The target is ribosome recycling factor from a member of the Microgenomates group.

Target sequence: MIEITSDFRNSLDQITQRLREELKGIRTGRANTGMVEGMPVEAYGGTKMRLIELSSITVDGANALLITPFDPSTIKDIEKAILTSPLGMNPQTEGNRITIRIPPLTEEQRIKYAKMISQLVEDTKNKVRFERDSVRKKIKNMEDAKELTEDERFRLEKEIDEISGKKNEELQELKTSKEKEIMEF

Starting binder, a 70-residue minibinder: MTPLERRQFNVGVHGIDKIIDRARRETGKLTAKDMRNIEHSLGPIEPFAKAEEDKETMRRVRREADELRQ

Computed backbone of the complex, before any changes:
Amino acid sequence: MIEITSDFRNSLDQITQRLREELKGIRTGRANTGMVEGMPVEAYGGTKMRLIELSSITVDGANALLITPFDPSTIKDIEKAILTSPLGMNPQTEGNRITIRIPPLTEEQRIKYAKMISQLVEDTKNKVRFERDSVRKKIKNMEDAKELTEDERFRLEKEIDEISGKKNEELQELKTSKEKEIMEF
Amino acid sequence: MTPLERRQFNVGVHGIDKIIDRARRETGKLTAKDMRNIEHSLGPIEPFAKAEEDKETMRRVRREADELRQ
């Protein structure tokens, strides 16, 4: 009895986590230090290092990254790495600091990504409904086999419906949050 | 100190030591630009120095910089 609801929760959590990963892959115009942290930089006469090892990386406002090398002698190596990277970002160097501005999404990209978000969330809601229907069928079969009483089936179905309802609310919140991020940046 | 913080600390200390060593070899004095660069390297890495050995490294680089200050 408790195992049925626990398994159902775990299945829905896995489904939700998959959606979170898929949404994370949709770029916004919002600056994030993770965008550049792993960037390879050839410094010190040919040593390959990650940007995060050579510099402090912070967000400067909503749409810019500020890079401050720990060792000022590496600043040109870092600038070169940014320019030759596939990121398509244009560094602006002043003193011992480099600013990278994240290009905003075009209107065409915003419309495209909004459609992708809606489809991903709708597909995920359908997976939740499928799981709920599958569990409800399992519960009914157990009642027919006399493994559950009618009262136990009623309690389980109520709990399953409450769990799925809360999950659908969570999925809608994920959609709204990501759509807002796409529109703002 | 995490492994990443250790690498960042080592990079910063290396940069500072290079500035100091060059100044000793060439003029015996640090310029205002050299001092600004040293301070910019020290700021981000000093919070990583929690062990006494690492705190002593911070004190050493400051002391050596002060000795060569113009």

The structures described here were computed, and so was every outcome, each being read from a predicted interface and none having been tested by experiment.

The first round made two replacements in helix 1 of the binder, G12P and K18R. With both introduced, what we would expect to see was much looser binding, and the starting design remained the running best. Before the change, Gly12 made only slight contact with the target's Phe70, and Lys18 only slight contact with its Ser73. Afterwards the model gave no binding arrangement that could be trusted, so no new contacts can be described. Arginine keeps the positive charge of lysine, whereas proline is poorly tolerated inside a helix. The proline was therefore the likelier cause, although the pair was never separated.

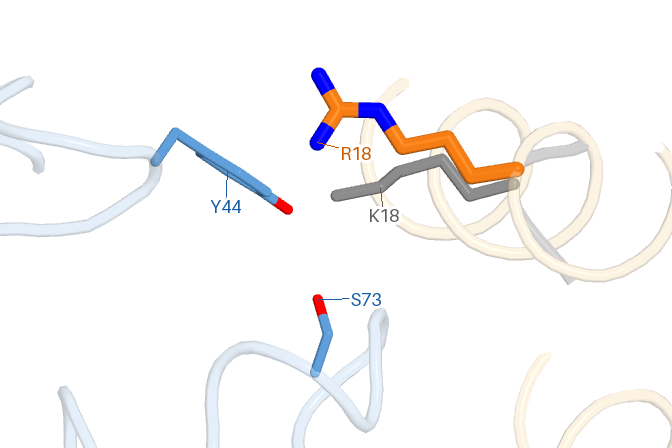
K18R in helix 1 of the binder, laid onto the earlier pose, with the old side chain in gray, the new one in orange and the target's Tyr44 and Ser73 in blue. The close-ups each come from a single predicted structure, whose polar contacts are dashed; only those that persist from model to model count as bonds in the text.

The second round made a single replacement in helix 3, E56A. Following it, the binder was predicted to bind the target about as strongly as before, and the running best was left unchanged. Glu56 had no lasting contact with the target, and neither did the alanine that took its place. The replacement removed a negative charge and most of a side chain, but at a position that appeared to lie outside the working interface, which probably explains why so little changed.

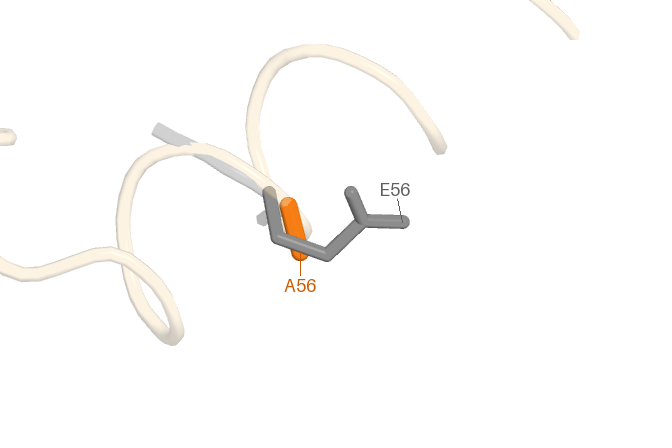
E56A in helix 3 of the binder, where no target residue is close enough to be drawn.

The third round returned to helix 1 with R7K and H14Y. The predicted binding outlook for the pair was positive, a plain improvement, and the design carrying Lys7 and Tyr14 became the running best. Arg7 had formed a salt bridge with the target's Glu53 and lain against it, with the like-charged Arg50 of the target close by. Lys7 kept all of these features. At position 14, histidine and then tyrosine packed against the target's Tyr44. The listed contacts were thus the same before and after, and they do not explain the gain. Tyrosine offers a larger aromatic surface to Tyr44, which may have helped, but the two replacements came together and neither can be given the credit.

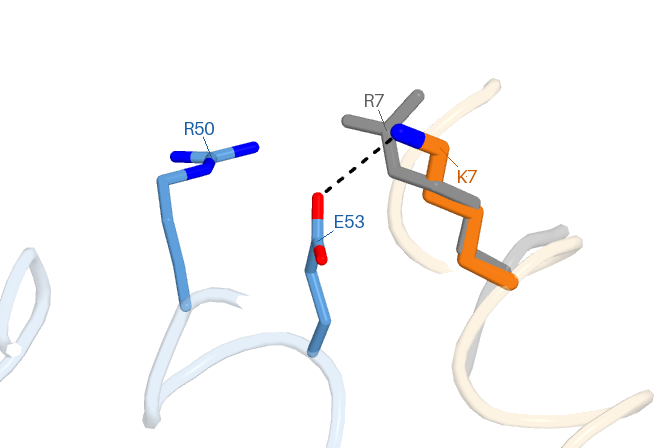
R7K in helix 1 of the binder, beside Arg50 and Glu53 of the target.

The fourth round moved to helix 2 of the binder with N37D and H40N. If the two were introduced, what we would see was predicted binding that held steady, and the running best stayed as it was. Asn37 had packed against the target's Pro72, and Asp37 did the same. His40 had made only slight contact with the target's Asn96, and Asn40 made none that lasted. Aspartate is close in size to asparagine, which probably let it keep its place beside the proline, while position 40 had little contact to lose at this stage.

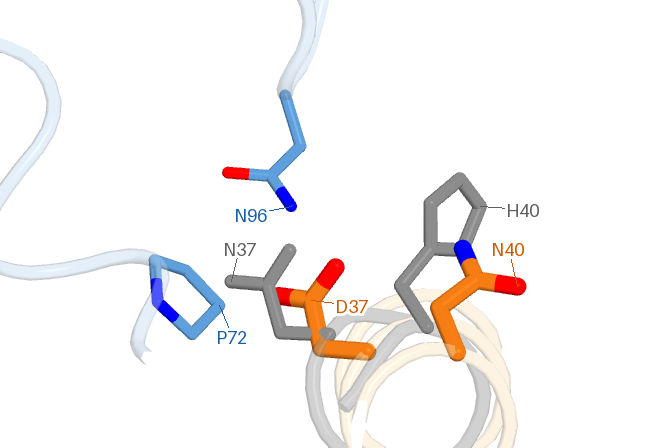
N37D and H40N in helix 2 of the binder, near Pro72 and Asn96 of the target.

The fifth round combined V11I in helix 1 with N37R in helix 2. Following these replacements, the binder was expected to bind the target far more weakly, so the running best was retained. Val11 had packed against Leu54 and Phe70 of the target, and Asn37 against Pro72. Neither set of contacts could be followed into the new design, because its predicted placement was not reliable. Both new side chains are larger than the ones they replaced, and arginine also brings a charge to a spot beside a proline. Crowding is a reasonable inference, but the round does not show which position suffered from it.

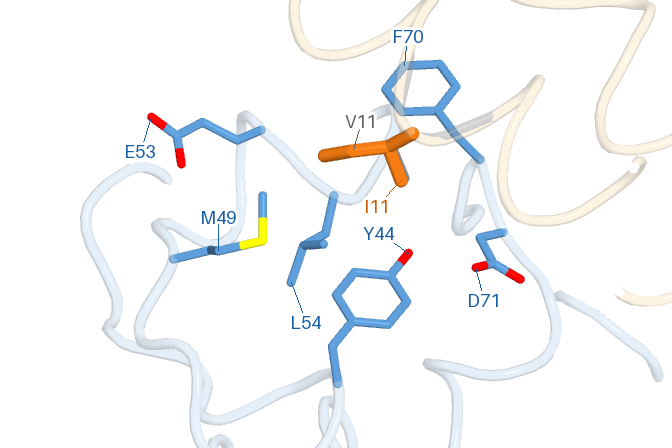
V11I in helix 1 of the binder, laid onto the earlier pose, with the target's Tyr44, Met49, Glu53, Leu54, Phe70 and Asp71.

The sixth round replaced two polar residues with greasy ones, Q8L in helix 1 and S41I in helix 2. The predicted binding outlook was strongly negative, and the running best did not change. Gln8 had hydrogen-bonded to the backbone of the target's Ile52 while packing against Glu53 and Phe70, and Ser41 had hydrogen-bonded to the backbone of Phe70. Leucine and isoleucine have no side-chain group able to make such bonds. Their loss probably contributed to the collapse of the predicted pose, though the share belonging to each position is unknown.

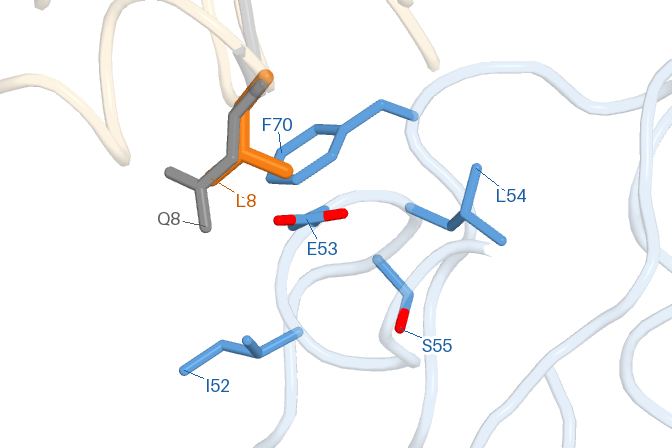
Q8L in helix 1 of the binder, laid onto the earlier pose, with Ile52, Glu53, Leu54, Ser55 and Phe70 of the target.

The seventh round placed L4F and K7N together in helix 1. Had we introduced them, we would have seen much looser binding by prediction, and the running best was kept. Leu4 had packed against the target's Ile52 and Glu53, and Lys7 had held its salt bridge with Glu53. No dependable pose was returned for the new pair. Asparagine is uncharged and cannot form that salt bridge, while phenylalanine is bulkier than leucine. Either change could have done the harm, and this round alone could not tell them apart.

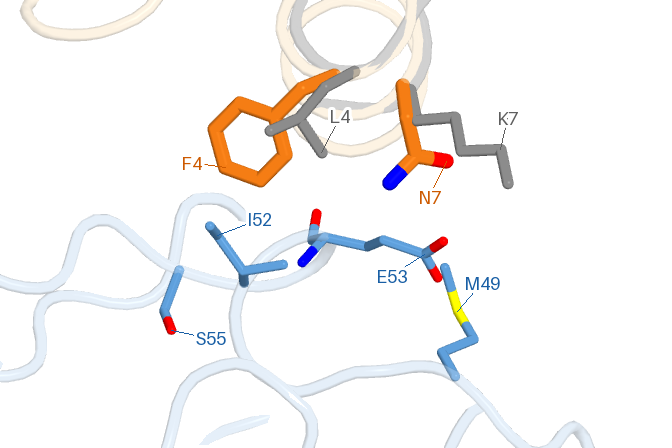
L4F and K7N in helix 1 of the binder, laid onto the earlier pose, with Met49, Ile52, Glu53 and Ser55 of the target.

The eighth round used L4F again, this time with I45T in helix 2. Following the two replacements, the binder was predicted to bind the target far more weakly, and the running best stood. Leu4 had the same packing against Ile52 and Glu53 to lose, and Ile45 had packed against the target's Phe70. Threonine is smaller and more polar than isoleucine, so it would probably offer Phe70 a poorer greasy surface. Even so, the model's placement of the variant was too uncertain to show what either new residue did.

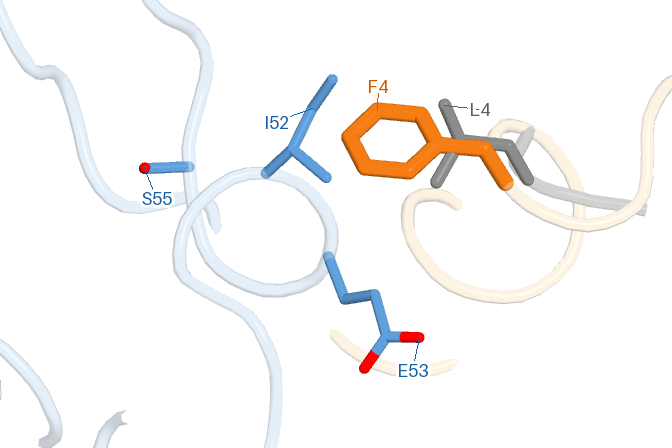
L4F in helix 1 of the binder, laid onto the earlier pose, with Ile52, Glu53 and Ser55 of the target.

The ninth round made one replacement in helix 2, P44M. Its predicted binding outlook was positive, again a plain improvement, and the design with Met44 became the running best. Pro44 had packed against the target's Phe70. Met44 kept that contact and added another with Thr68. Nearby binder residues shifted their contacts as well: His40 now hydrogen-bonded to the backbone of the target's Pro69 and packed against Pro72, and Phe48 packed against Phe70, while Ile45 lost its firm packing there. Methionine's longer, flexible, greasy side chain probably suited this surface better than the compact ring of proline. As the only edit in the round, P44M accounts for the predicted gain.

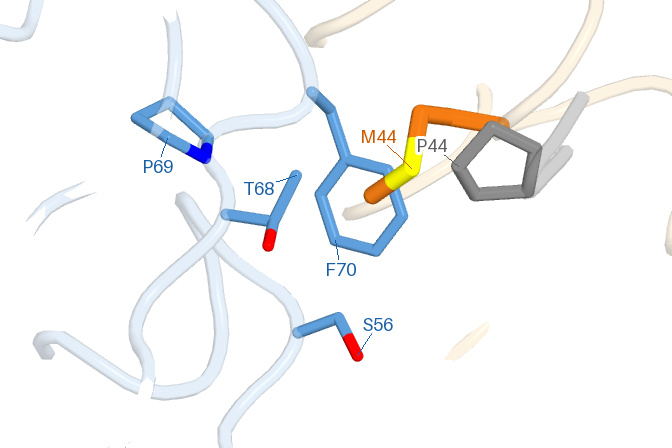
P44M in helix 2 of the binder, with Ser56, Thr68, Pro69 and Phe70 of the target.

The tenth round tested L4F alone, now on the design with Met44. If it was introduced, what we would see was much looser predicted binding, and the running best was unchanged. Leu4 had still been packing against Ile52 and Glu53 of the target, and with phenylalanine the pose again became unreliable. Here the loss belongs to one replacement, so Phe4 was enough by itself to spoil the prediction. The likeliest reason is size, since both side chains are greasy but phenylalanine is the bulkier. The result also makes Phe4 a probable contributor to the two earlier losses in which it took part.

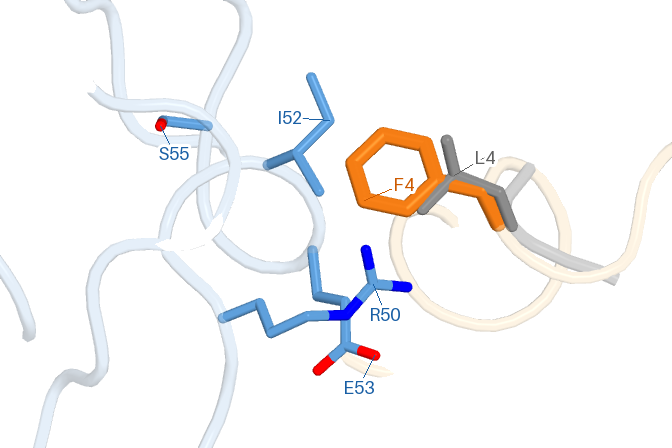
L4F in helix 1 of the binder, laid onto the earlier pose, with Arg50, Ile52, Glu53 and Ser55 of the target.

The eleventh round introduced K7M and G15K, both in helix 1. Following them, the binder was expected to bind the target far more weakly, and the running best was carried on. Lys7 had packed against Glu53 and formed a salt bridge with it, whereas Gly15 had only brushed the target's Asp71. Methionine is similar in length to lysine but carries no charge, so it could not replace the salt bridge. That loss may explain part of the result, but the new lysine at position 15 could also have mattered, and no trustworthy pose was available to decide between them.

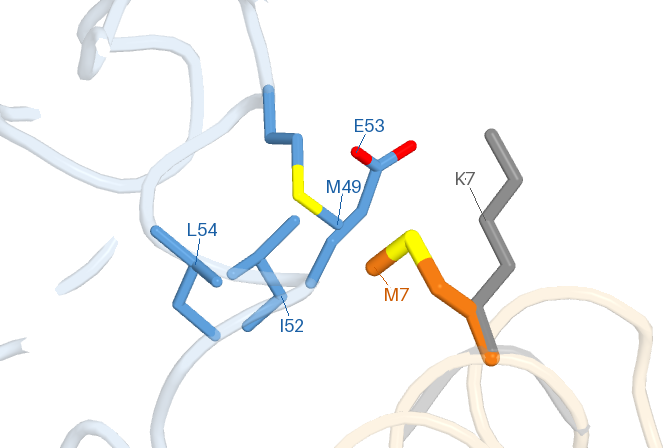
K7M in helix 1 of the binder, laid onto the earlier pose, with Met49, Ile52, Glu53 and Leu54 of the target.

The twelfth round returned to position 4 with L4V. The predicted binding outlook was neutral, and the running best kept Leu4. Leucine had packed against both Ile52 and Glu53 of the target, while valine kept only the packing against Ile52. Valine is greasy like leucine but smaller. Its tolerance, set beside the large loss with phenylalanine, suggests that this part of the target accepts a modest greasy side chain more readily than a bulky one.

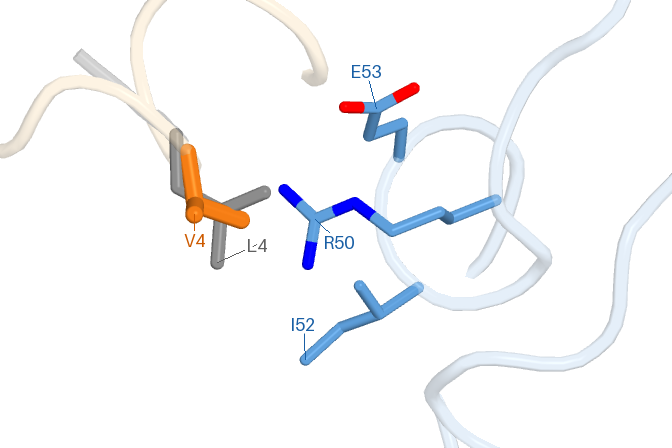
L4V in helix 1 of the binder, with Arg50, Ile52 and Glu53 of the target.

The thirteenth round made neighbouring replacements in helix 1, K7P and Q8Y. With these introduced, we would see much looser binding in the prediction, and the running best remained in place. The change removed the lysine that paired with Glu53 and the glutamine that hydrogen-bonded to the backbone of Ile52 and packed against Glu53 and Phe70. No reliable pose replaced them. Proline has no charge for Glu53 and tends to disrupt a helix, so it was a likely source of damage, but the effect of Tyr8 cannot be separated from it.

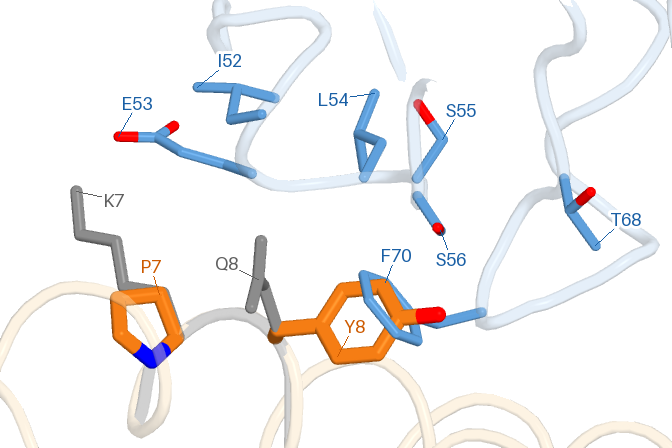
K7P and Q8Y in helix 1 of the binder, laid onto the earlier pose, with Ile52, Glu53, Leu54, Ser55, Ser56, Thr68 and Phe70 of the target.

The fourteenth round joined L4K in helix 1 to S41W in helix 2. Following the pair, the binder was predicted to bind the target far more weakly, and the running best was not replaced. Leu4 had packed against Ile52 and Glu53, and Ser41 had hydrogen-bonded to the backbone of Phe70. Lysine puts a charge where a greasy side chain had sat, and tryptophan is far larger than serine. Either could plausibly have upset the fit, and the uncertain pose gives no means of dividing the blame.

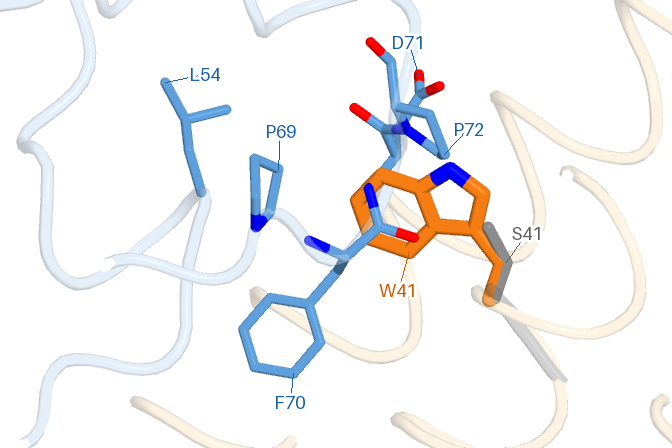
S41W in helix 2 of the binder, laid onto the earlier pose, with Leu54, Pro69, Phe70, Asp71 and Pro72 of the target.

The fifteenth round made the replacement F48Y in helix 2. Its predicted binding outlook was neutral, and the running best kept Phe48. Phenylalanine had packed against the target's Phe70, and tyrosine did so too. The two side chains share an aromatic ring and differ by one hydroxyl group, which probably explains why the contact survived and the prediction hardly moved.

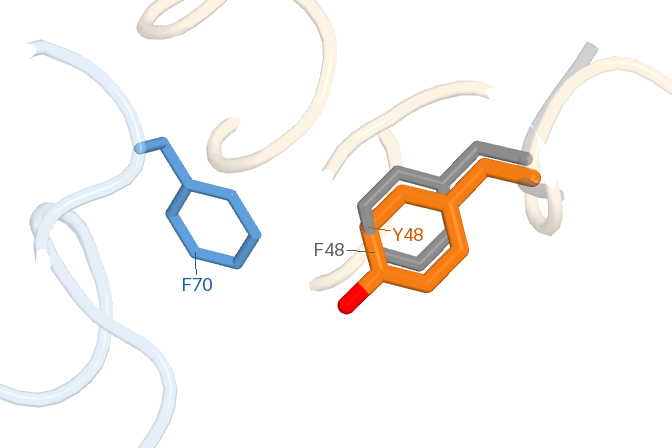
F48Y in helix 2 of the binder, beside Phe70 of the target.

The sixteenth round tried F48I at the same position. If it was introduced, what we would see was steady predicted binding, and the running best again kept Phe48. This time the contact did change: isoleucine, which has no aromatic ring, made no lasting contact with Phe70. Since the prediction held regardless, the packing of residue 48 against Phe70 appeared to add little that the rest of the interface could not supply.

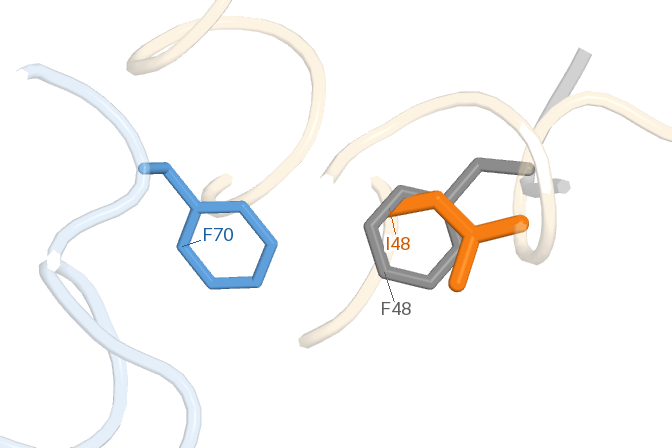
F48I in helix 2 of the binder, beside Phe70 of the target.

The seventeenth round combined M44E and I45T in helix 2. Following these replacements, the binder was expected to bind the target far more weakly, and the running best was left as it stood. Met44 had packed against Thr68 and Phe70, while Ile45 had only grazed Phe70. Glutamate brings a negative charge to a place where a greasy side chain had been in contact, and this probably did more harm than the change at the lightly placed position 45. That remains an inference, because the two were not tested apart.

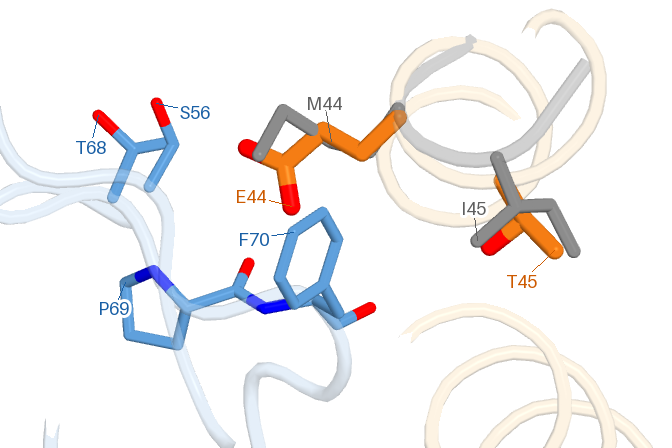
M44E and I45T in helix 2 of the binder, laid onto the earlier pose, with Ser56, Thr68, Pro69 and Phe70 of the target.

The best design overall was therefore the one reached in the ninth round, which differs from the starting binder by R7K, H14Y and P44M. It was predicted to bind far better than the start, with a confidently modelled interface.

Final binder: MTPLERKQFNVGVYGIDKIIDRARRETGKLTAKDMRNIEHSLGMIEPFAKAEEDKETMRRVRREADELRQ

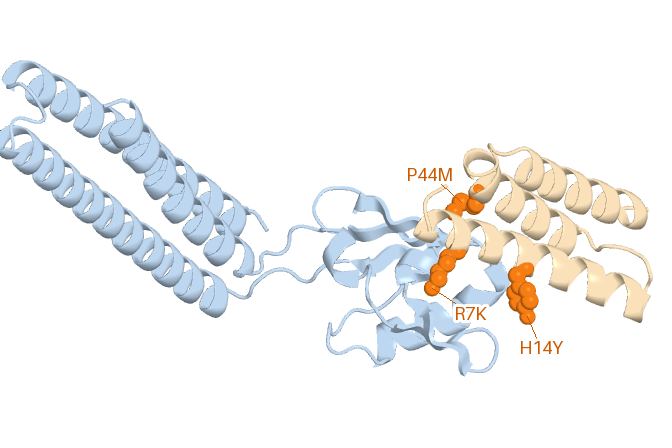
The whole final complex, with the target in pale blue, the binder in pale orange and the side chains that differ from the start shown as orange spheres.

Taken together, the predictions favor a binder that lays two helices against this target. On helix 1, position 4 calls for a greasy side chain of modest size against Ile52: leucine and valine served, and phenylalanine did not. Position 7 favors a positive charge facing Glu53, as arginine and lysine both made the salt bridge, and every design without it fared far worse, though always alongside a second edit. Gln8 and, on helix 2, Ser41 are best kept for their hydrogen bonds to the target's backbone, with the same reservation. Val11 packs against Leu54 and Phe70, and an aromatic residue at position 14 meets Tyr44, but neither was tested alone.

Position 44 has the clearest positive lesson: methionine, long and greasy, was favored over proline against Thr68 and Phe70, and glutamate there is best avoided. Position 48 is forgiving, and position 37 accepted aspartate beside Pro72, while arginine there was seen only in a failed pair. The predictions advise against prolines within helix 1, bulk at position 4 and the loss of charge at position 7, with doubt remaining wherever edits were made together.